# Fitting a nanobody to D-ribose pyranase

How can a binder grip a surface where charged groups, exposed backbone and nonpolar side chains lie close together? Covering the nonpolar parts can be favorable, but polar groups that lose their water need new partners. This was the problem posed by a site of helix, strand and loop residues on D-ribose pyranase from Eubacteriales.

Target sequence: MKKNGILNAQLSQAIAEARHGDTIIILDAGMAVPSDCNYIDLGLVRGIPSFLEVLRAVLNDLVAEQYEVFDLMPQYNPDMYKTIQEMLPNIPGGTASEQKIKELMPTAKAVIRTGEFGSCCNLVLYSASGISRYVEKFHVEFPRVAD

Starting nanobody (VHH): QVQLQESGGGLVQAGGSLRLSCAASERIPSNFYVGWFRQGPGKEREFAAAIAWSSGIKYYADSVKGRFTISRDNDKNTVYLQMNSLKPDDTAVYYCAAFRRFSFDEEELLRNVDYWGQGTQVTVSS

Backbone model:
């Protein structure tokens, strides 16, 4: 039994395989996914798992060096955008169009479907090399769901 | 205008613990971070810890992670810093701070502070 972290075997494998410059894509419930990608559908029912639950689990196992949010997120879901920035304060963030996100999907190490119904909750994470220069300047602790 | 009042500083032996409190005079708006900076003898003021008021996300400098724990009580408009396993190098004046913009560039972070407390002295003896 794993001591902690991600229980989903396909997702655990994808994160373990991710190297410098590889992408991990986390999607809301609605974004269309092409057939030729490593698609991991975690959606169970509306809201479960949430986008933030999946993001926290991934960030606990992945060293990211950059991220891009869906380019409509700042306008249509500013609260989620702010939360993502707070979760990833040590690395640069940007935006990506729907077209760019879909173009990345065939080569992404994982394309993860969540149950998230909040608007525009789509995110690209870029895996770091793990070199100390990407080590967090601030140690970031995410609140527990039950807290 | 928000006023910040620190308490809980003092003299403690190495390996000991202290808990600092910072009470705000008004309700802290949800878009704020509240936290602690410290200034040791002959050193520049440096970031120690902060909490995002709405999300509860916590931030620690490398020098204190695993030893210090920041927390908040929304009802009391109060932020706490539990300091464990204290070392002589932790000797400093600890300042409560409130700010709206977080930056991982420490110089910019210091410039972003909207409100400072008066400071409370923590002295760790060997």
């Amino acid at each position: 039994m794993k001591k902690n972290g991600i229980l989903n075997a396909q997702l655990s494998q994808a994160i373990a395989e991710a190297r410098h410059g590889d992408t991990i894509i986390i999607l809301d419930a609605g974004m269309a996914v092409p057939s030729d990608c490593n698609y991991i559908d975690l959606g169970l029912v509306r809201g479960i798992p949430s986008f933030l639950e999946v993001l926290r689990a991934v960030l606990n196992d992945l060293v990211a060096e950059q991220y891009e949010v869906f380019d409509l997120m700042p306008q249509y879901n500013p609260d989620m955008y702010k939360t993502i920035q707070e979760m990833l304060p040590n690395i640069p963030g940007g935006t990506a169009s729907e077209q760019k996100i879909k173009e990345l999907m065939p080569t992404a190490k994982a394309v993860i479907r969540t149950g998230e119904f909040g608007s525009c909750c789509n995110l690209v994470l870029y895996s770091a090399s793990g070199i100390s220069r990407y080590v967090e300047k601030f140690h970031v602790e995410f609140p527990r769901v039950a807290d | 205008q928000v006023q910040l009042q620190e308490s809980g500083g003092g003299l403690v032996q190495a390996g000991g613990s202290l808990r600092l409190s910072c009470a705000a005079s008004e309700r802290i708006p949800s878009n704020f971070y509240v936290g602690w900076f410290r200034q040791g003898p002959g050193k520049e003021r440096e970031f120690a810890a902060a909490i995002a008021w709405s999300s509860g996300i916590k931030y620690y400098a490398d020098s204190v992670k695993g030893r210090f724990t920041i927390s908040r009580d929304n009802d009391k408009n109060t932020v706490y810093l539990q300091m464990n396993s204290l070392k002589p190098d932790d000797t400093a004046v600890y300042y409560c701070a409130a700010f709206r913009r977080f930056s991982f560039d420490e110089e910019e972070l210091l410039r972003n502070v909207d409100y400072w407390g008066q400071g409370t002295q923590v002295t760790v003896s060997s």

All structures and binding effects here were model predictions, and experiments might show otherwise. Residues are numbered sequentially along each chain, not by an antibody scheme. Each step was compared with the parent, the best design up to that point.

## 1. Valine in place of Gly56

This CDR2 mutation was predicted to diminish binding and was dropped. Gly56 had only grazed the target's Glu141 and Pro143, and the variant could not be placed reliably. A branched side chain may have crowded the spot or strained a backbone shape suited to glycine.

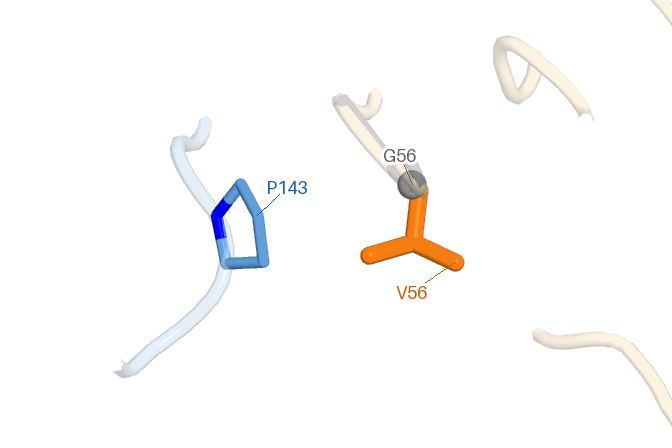
Valine (orange) in place of Gly56 (gray), laid onto the parent's pose near the target's Pro143 (blue). Throughout, dashed lines are the polar contacts of just the one model drawn; the text follows the consensus of the predictions, so the two can differ.

## 2. Isoleucine in place of Tyr33

The predicted effect was positive, making this the new parent. In CDR1, Tyr33 had packed against and hydrogen-bonded to the target's Glu86, which isoleucine merely brushed. Elsewhere, the binder's Asp62 gained a hydrogen bond to the target's His139, while the binder's Tyr60 stopped packing there. A smaller side chain perhaps let the interface settle differently.

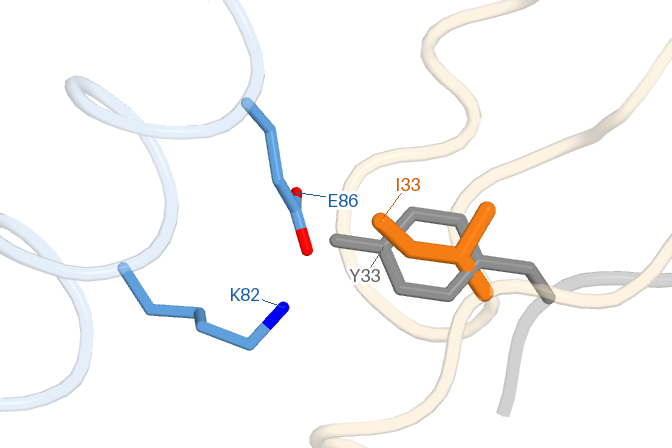
Isoleucine in place of Tyr33, with the target's Lys82 and Glu86.

## 3. Leucine in place of Phe104

Leucine at this CDR3 position was predicted to boost binding greatly and was carried forward. Phenylalanine had rested on the target's Asn90, Ile91 and Pro92, with a backbone hydrogen bond to Lys137. Leucine kept only the Asn90 packing. It may have fitted more easily than a rigid ring, but the contacts alone did not explain the gain.

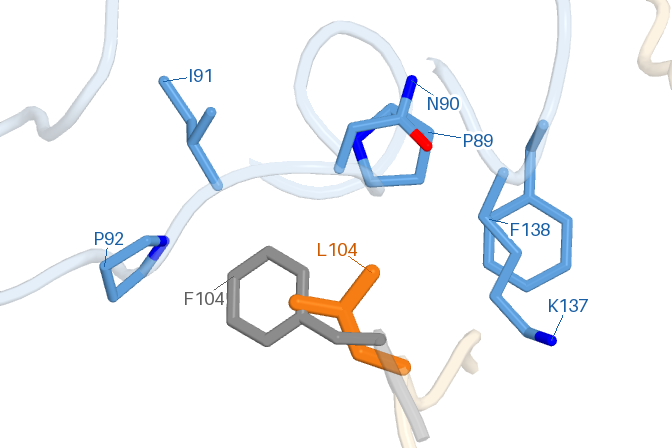
Leucine in place of Phe104, among the target's Pro89, Asn90, Ile91, Pro92, Lys137 and Phe138.

## 4. Lysine in place of Tyr59, tyrosine in place of Leu104

The pair had a strongly negative predicted effect and was discarded. Tyr59, in CDR2, had hydrogen-bonded to the backbone of the target's Glu86 and packed against Glu86, Pro89 and Val140, while Leu104 had met Asn90. No dependable pose remained. A charge beside nonpolar residues or renewed bulk in CDR3 could have been responsible.

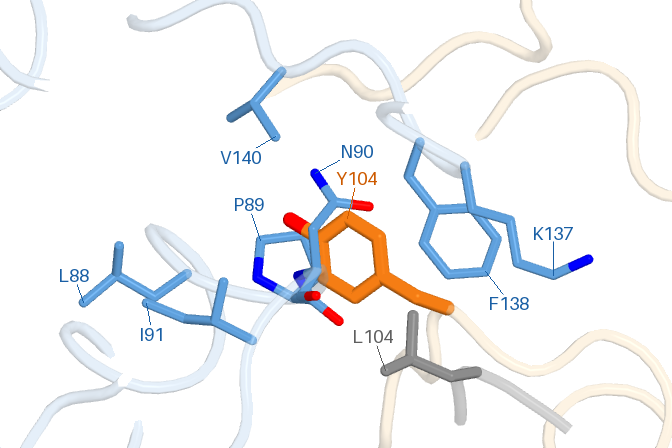
Tyrosine in place of Leu104, laid onto the parent's pose near the target's Pro89, Asn90, Lys137 and Phe138.

## 5. Glutamate in place of Asn31, serine in place of Leu104

These mutations were predicted to diminish binding sharply, so the parent stayed. Asn31, in CDR1, had packed on the target's Lys82 and made a backbone hydrogen bond to it. The variant's position was uncertain. Serine offered little to replace leucine's packing against the target's Asn90, though glutamate may also have contributed.

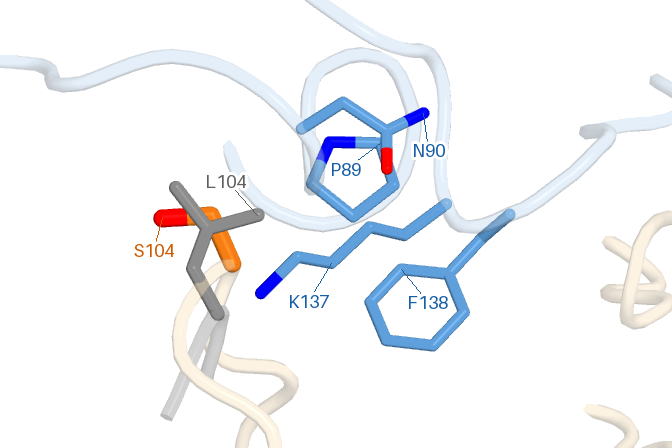
Serine in place of Leu104, near the target's Pro89, Asn90, Lys137 and Phe138.

## 6. Glycine in place of Ser103

Here the predicted effect was negative, and serine was retained. Serine had grazed the target's Phe138; glycine grazed both Phe138 and Pro89. The binder's Leu104 shifted from the target's Asn90 to Ile91, and the binder's Glu106 lost its salt bridge to the target's Lys137. Glycine may have loosened CDR3.

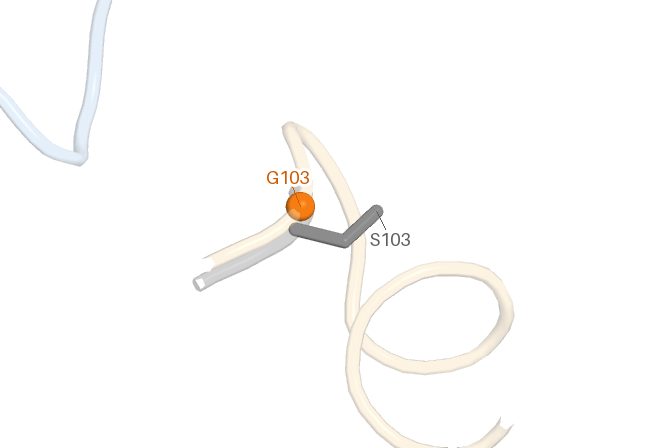
Glycine in place of Ser103, with no target residue close enough to be drawn.

## 7. Proline in place of Lys58

Proline was predicted to diminish binding severely and was rejected. Lys58, in CDR2, had packed against the target's Glu141 and shared a backbone-to-backbone hydrogen bond with it. The variant had no trustworthy pose. Proline lacks an amide hydrogen and restricts the backbone, so it probably disrupted this pairing with the target's strand.

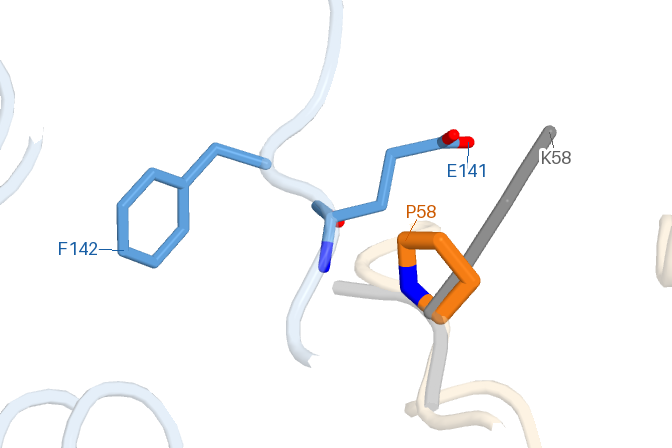
Proline in place of Lys58, laid onto the parent's pose beside the target's Glu141 and Phe142.

## 8. Arginine in place of Glu106

Predicted binding was essentially unchanged, and the parent was kept. Glutamate had formed a salt bridge from CDR3 to the target's Lys137, whereas arginine found no lasting contact. The bridge apparently contributed little, as is common when charges can interact with water instead.

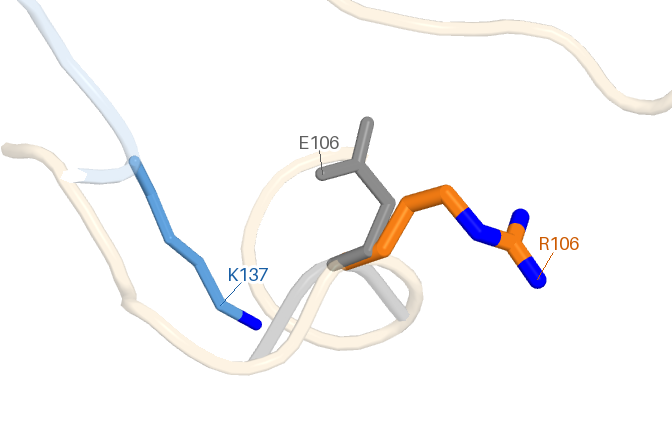
Arginine in place of Glu106, with the target's Lys137.

## 9. Asparagine in place of Phe102

A large negative effect was predicted, and phenylalanine stayed. This CDR3 ring had packed against the target's Pro89 and Phe138; with asparagine, no reliable pose emerged. A small polar amide was presumably a poor cover for those nonpolar rings.

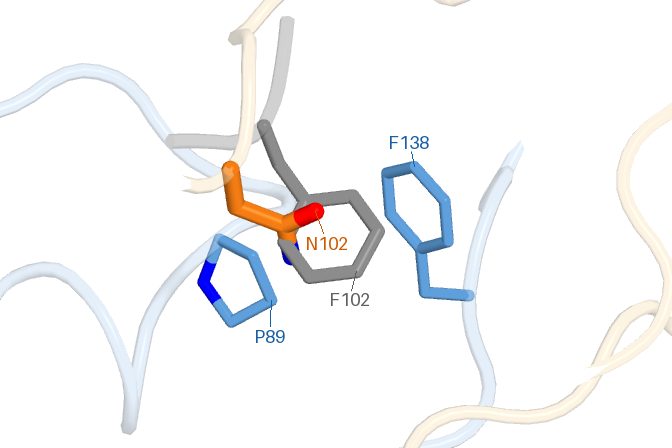
Asparagine in place of Phe102, near the target's Pro89 and Phe138.

## 10. Aspartate in place of both Asn31 and Glu106

Together, these mutations were predicted to boost binding, and both entered the parent. Asp31 kept the backbone hydrogen bond to the target's Lys82 but lost the packing, while Asp106 preserved the salt bridge to the target's Lys137. Extra negative charge near Lys82 might have helped, but neither mutation was tested alone.

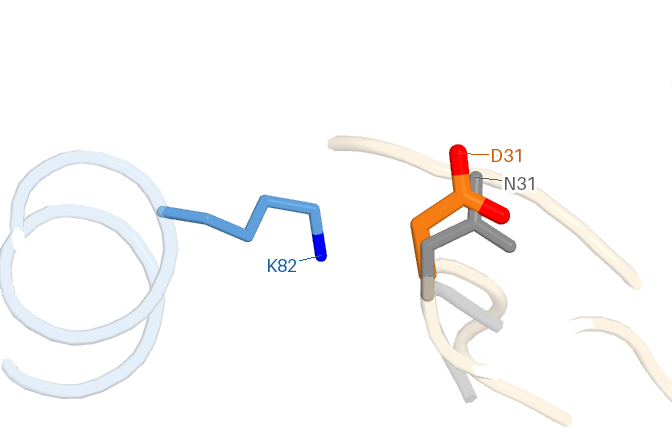
Aspartate in place of Asn31, beside the target's Lys82.

## 11. Tyrosine in place of Phe102

The predicted effect was strongly negative, leaving the parent in place. Phenylalanine had lain against the target's Pro89 and Phe138, but the tyrosine variant could not be positioned with confidence. The added hydroxyl may have lacked either room or a hydrogen-bonding partner.

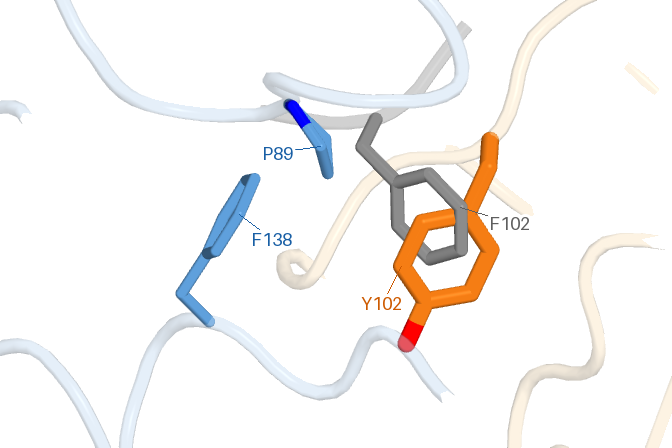
Tyrosine in place of Phe102, near the target's Pro89 and Phe138.

## 12. Histidine in place of Tyr59

This mutation was predicted to diminish binding greatly and was not kept. Histidine still packed on the target's Val140 but lost Pro89 and Glu86, including the backbone hydrogen bond. The binder's Asp62 gained packing on the target's His139. The shorter side chain probably could not span what tyrosine had.

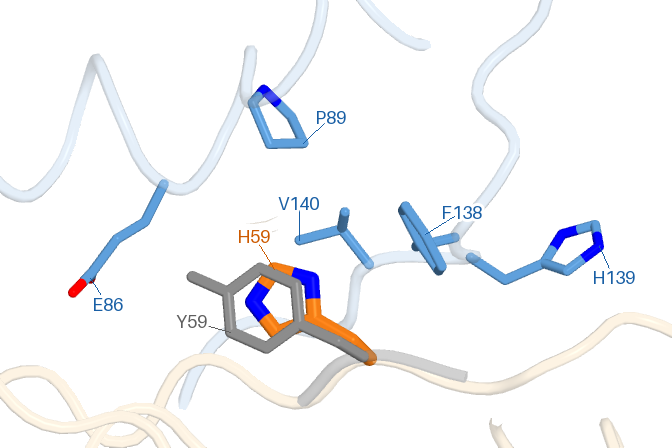
Histidine in place of Tyr59, among the target's Glu86, Pro89, Phe138, His139 and Val140.

## 13. Leucine in place of Phe102

The predicted effect was about neutral, so the parent stood. Leucine preserved the packing against the target's Pro89 and Phe138, and the binder's Leu104 also reached Phe138. Set beside asparagine and tyrosine, this suggested that nonpolar bulk mattered more than aromaticity.

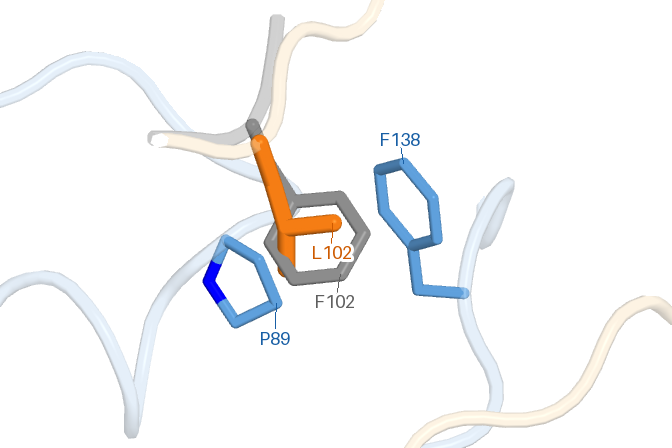
Leucine in place of Phe102, against the target's Pro89 and Phe138.

## 14. Histidine in place of Arg101

Histidine was predicted to boost binding and joined the parent. Arginine had made no persistent contact from this CDR3 position, whereas histidine packed on the target's Lys82. A largely neutral ring plausibly suited the lysine better than another positive charge did.

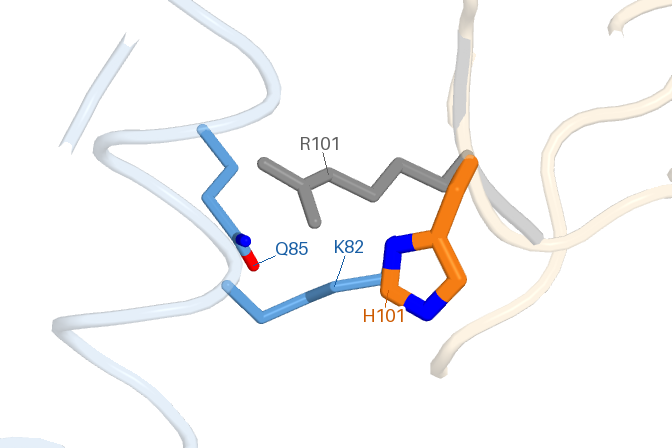
Histidine in place of Arg101, with the target's Lys82 and Gln85.

## 15. Isoleucine in place of Tyr59, valine in place of Phe102

This combination had a negative predicted effect and was set aside. Val102 still met the target's Pro89 and Phe138, but Ile59 traded tyrosine's contacts for packing on Phe138. The binder's Tyr60 gained packing on the target's His139 and Glu141, while the binder's Ile57, Lys58 and Asp62 lost contacts along that stretch. Losing tyrosine's reach was a plausible cause, though valine's share was unknown.

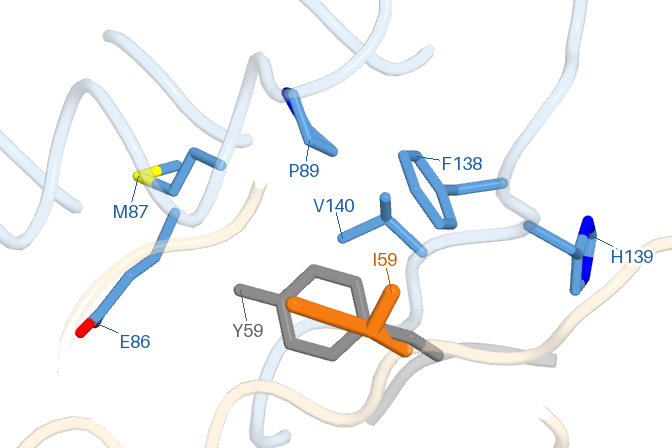
Isoleucine in place of Tyr59, near the target's Glu86, Pro89, Phe138 and Val140.

## 16. Arginine in place of Ser55, methionine in place of Phe102

The two were predicted to diminish binding, and neither was retained. In CDR2, serine's hydrogen bond to the target's Glu86 gave way to arginine bonding and packing with Thr83. Methionine maintained contact with the target's Pro89 and Phe138. Arginine may have been too long to serve Glu86, but its effect was not isolated.

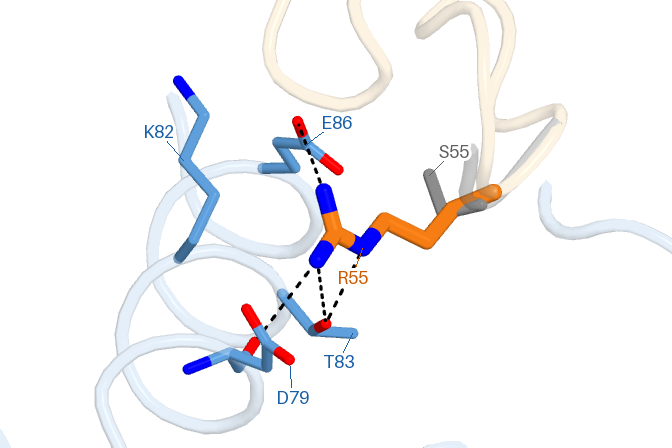
Arginine in place of Ser55, near the target's Asp79, Lys82, Thr83 and Glu86.

## 17. Methionine in place of Tyr59, asparagine in place of Ser103

A large drop in binding was predicted, and the parent remained. Of tyrosine's contacts, methionine kept only packing on the target's Glu86. Asparagine, like serine, skimmed the target's Lys137 and Phe138. The binder's His101 and Leu109 lost their packing on the target's Lys82 and Phe138, respectively. The missing ring and hydroxyl probably mattered, although either mutation could have contributed.

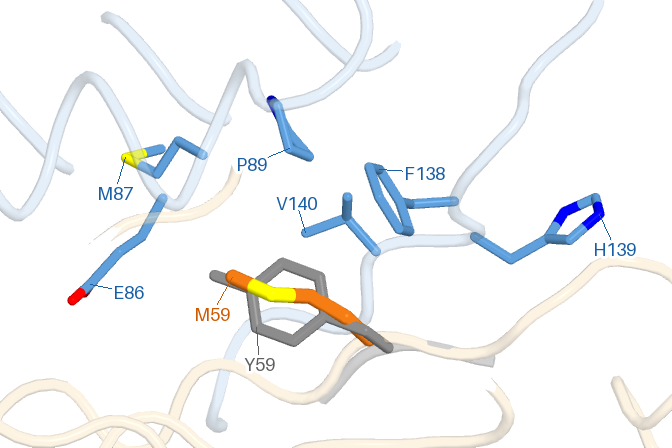
Methionine in place of Tyr59, near the target's Glu86, Pro89, Phe138 and Val140.

## The resulting design

The best design came from step 14 and carried Asp31, Ile33, His101, Leu104 and Asp106. It was predicted to bind far better than the start, with a confidently modelled interface.

Final sequence: QVQLQESGGGLVQAGGSLRLSCAASERIPSDFIVGWFRQGPGKEREFAAAIAWSSGIKYYADSVKGRFTISRDNDKNTVYLQMNSLKPDDTAVYYCAAFRHFSLDDEELLRNVDYWGQGTQVTVSS

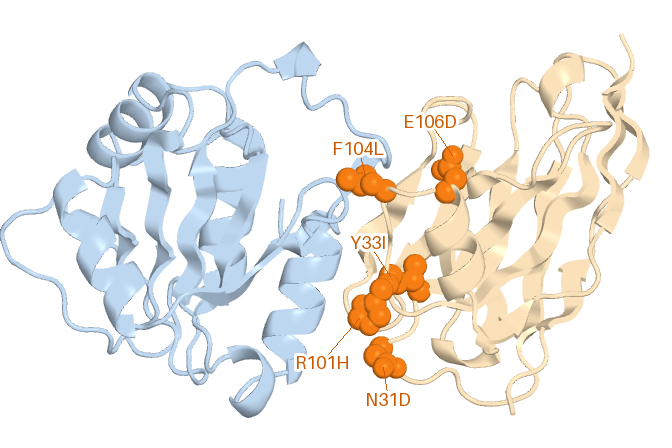
The final complex, with the target pale blue, the binder pale orange and side chains differing from the start as orange spheres.

## What this target wants

The predictions favored covering the target's Pro89 and Phe138 with nonpolar side chains: phenylalanine or leucine at binder position 102, with the binder's Phe47 and Leu109 also on Phe138. They favored tyrosine at binder position 59, reaching the target's Glu86 backbone, Pro89 and Val140. The binder's Ile57 packed nearby, and its Lys58 and Tyr60 paired their backbones with the target's Glu141 and His139.

Elsewhere on the binder, the predictions preferred aliphatic residues to the original rings at 33 and 104, histidine at 101 against the target's Lys82, and aspartates at 31 and 106 as a pair. The salt bridge to the target's Lys137 appeared dispensable. They argued against polar groups at 102, replacing Tyr59, proline at 58, valine at 56 and glycine at 103.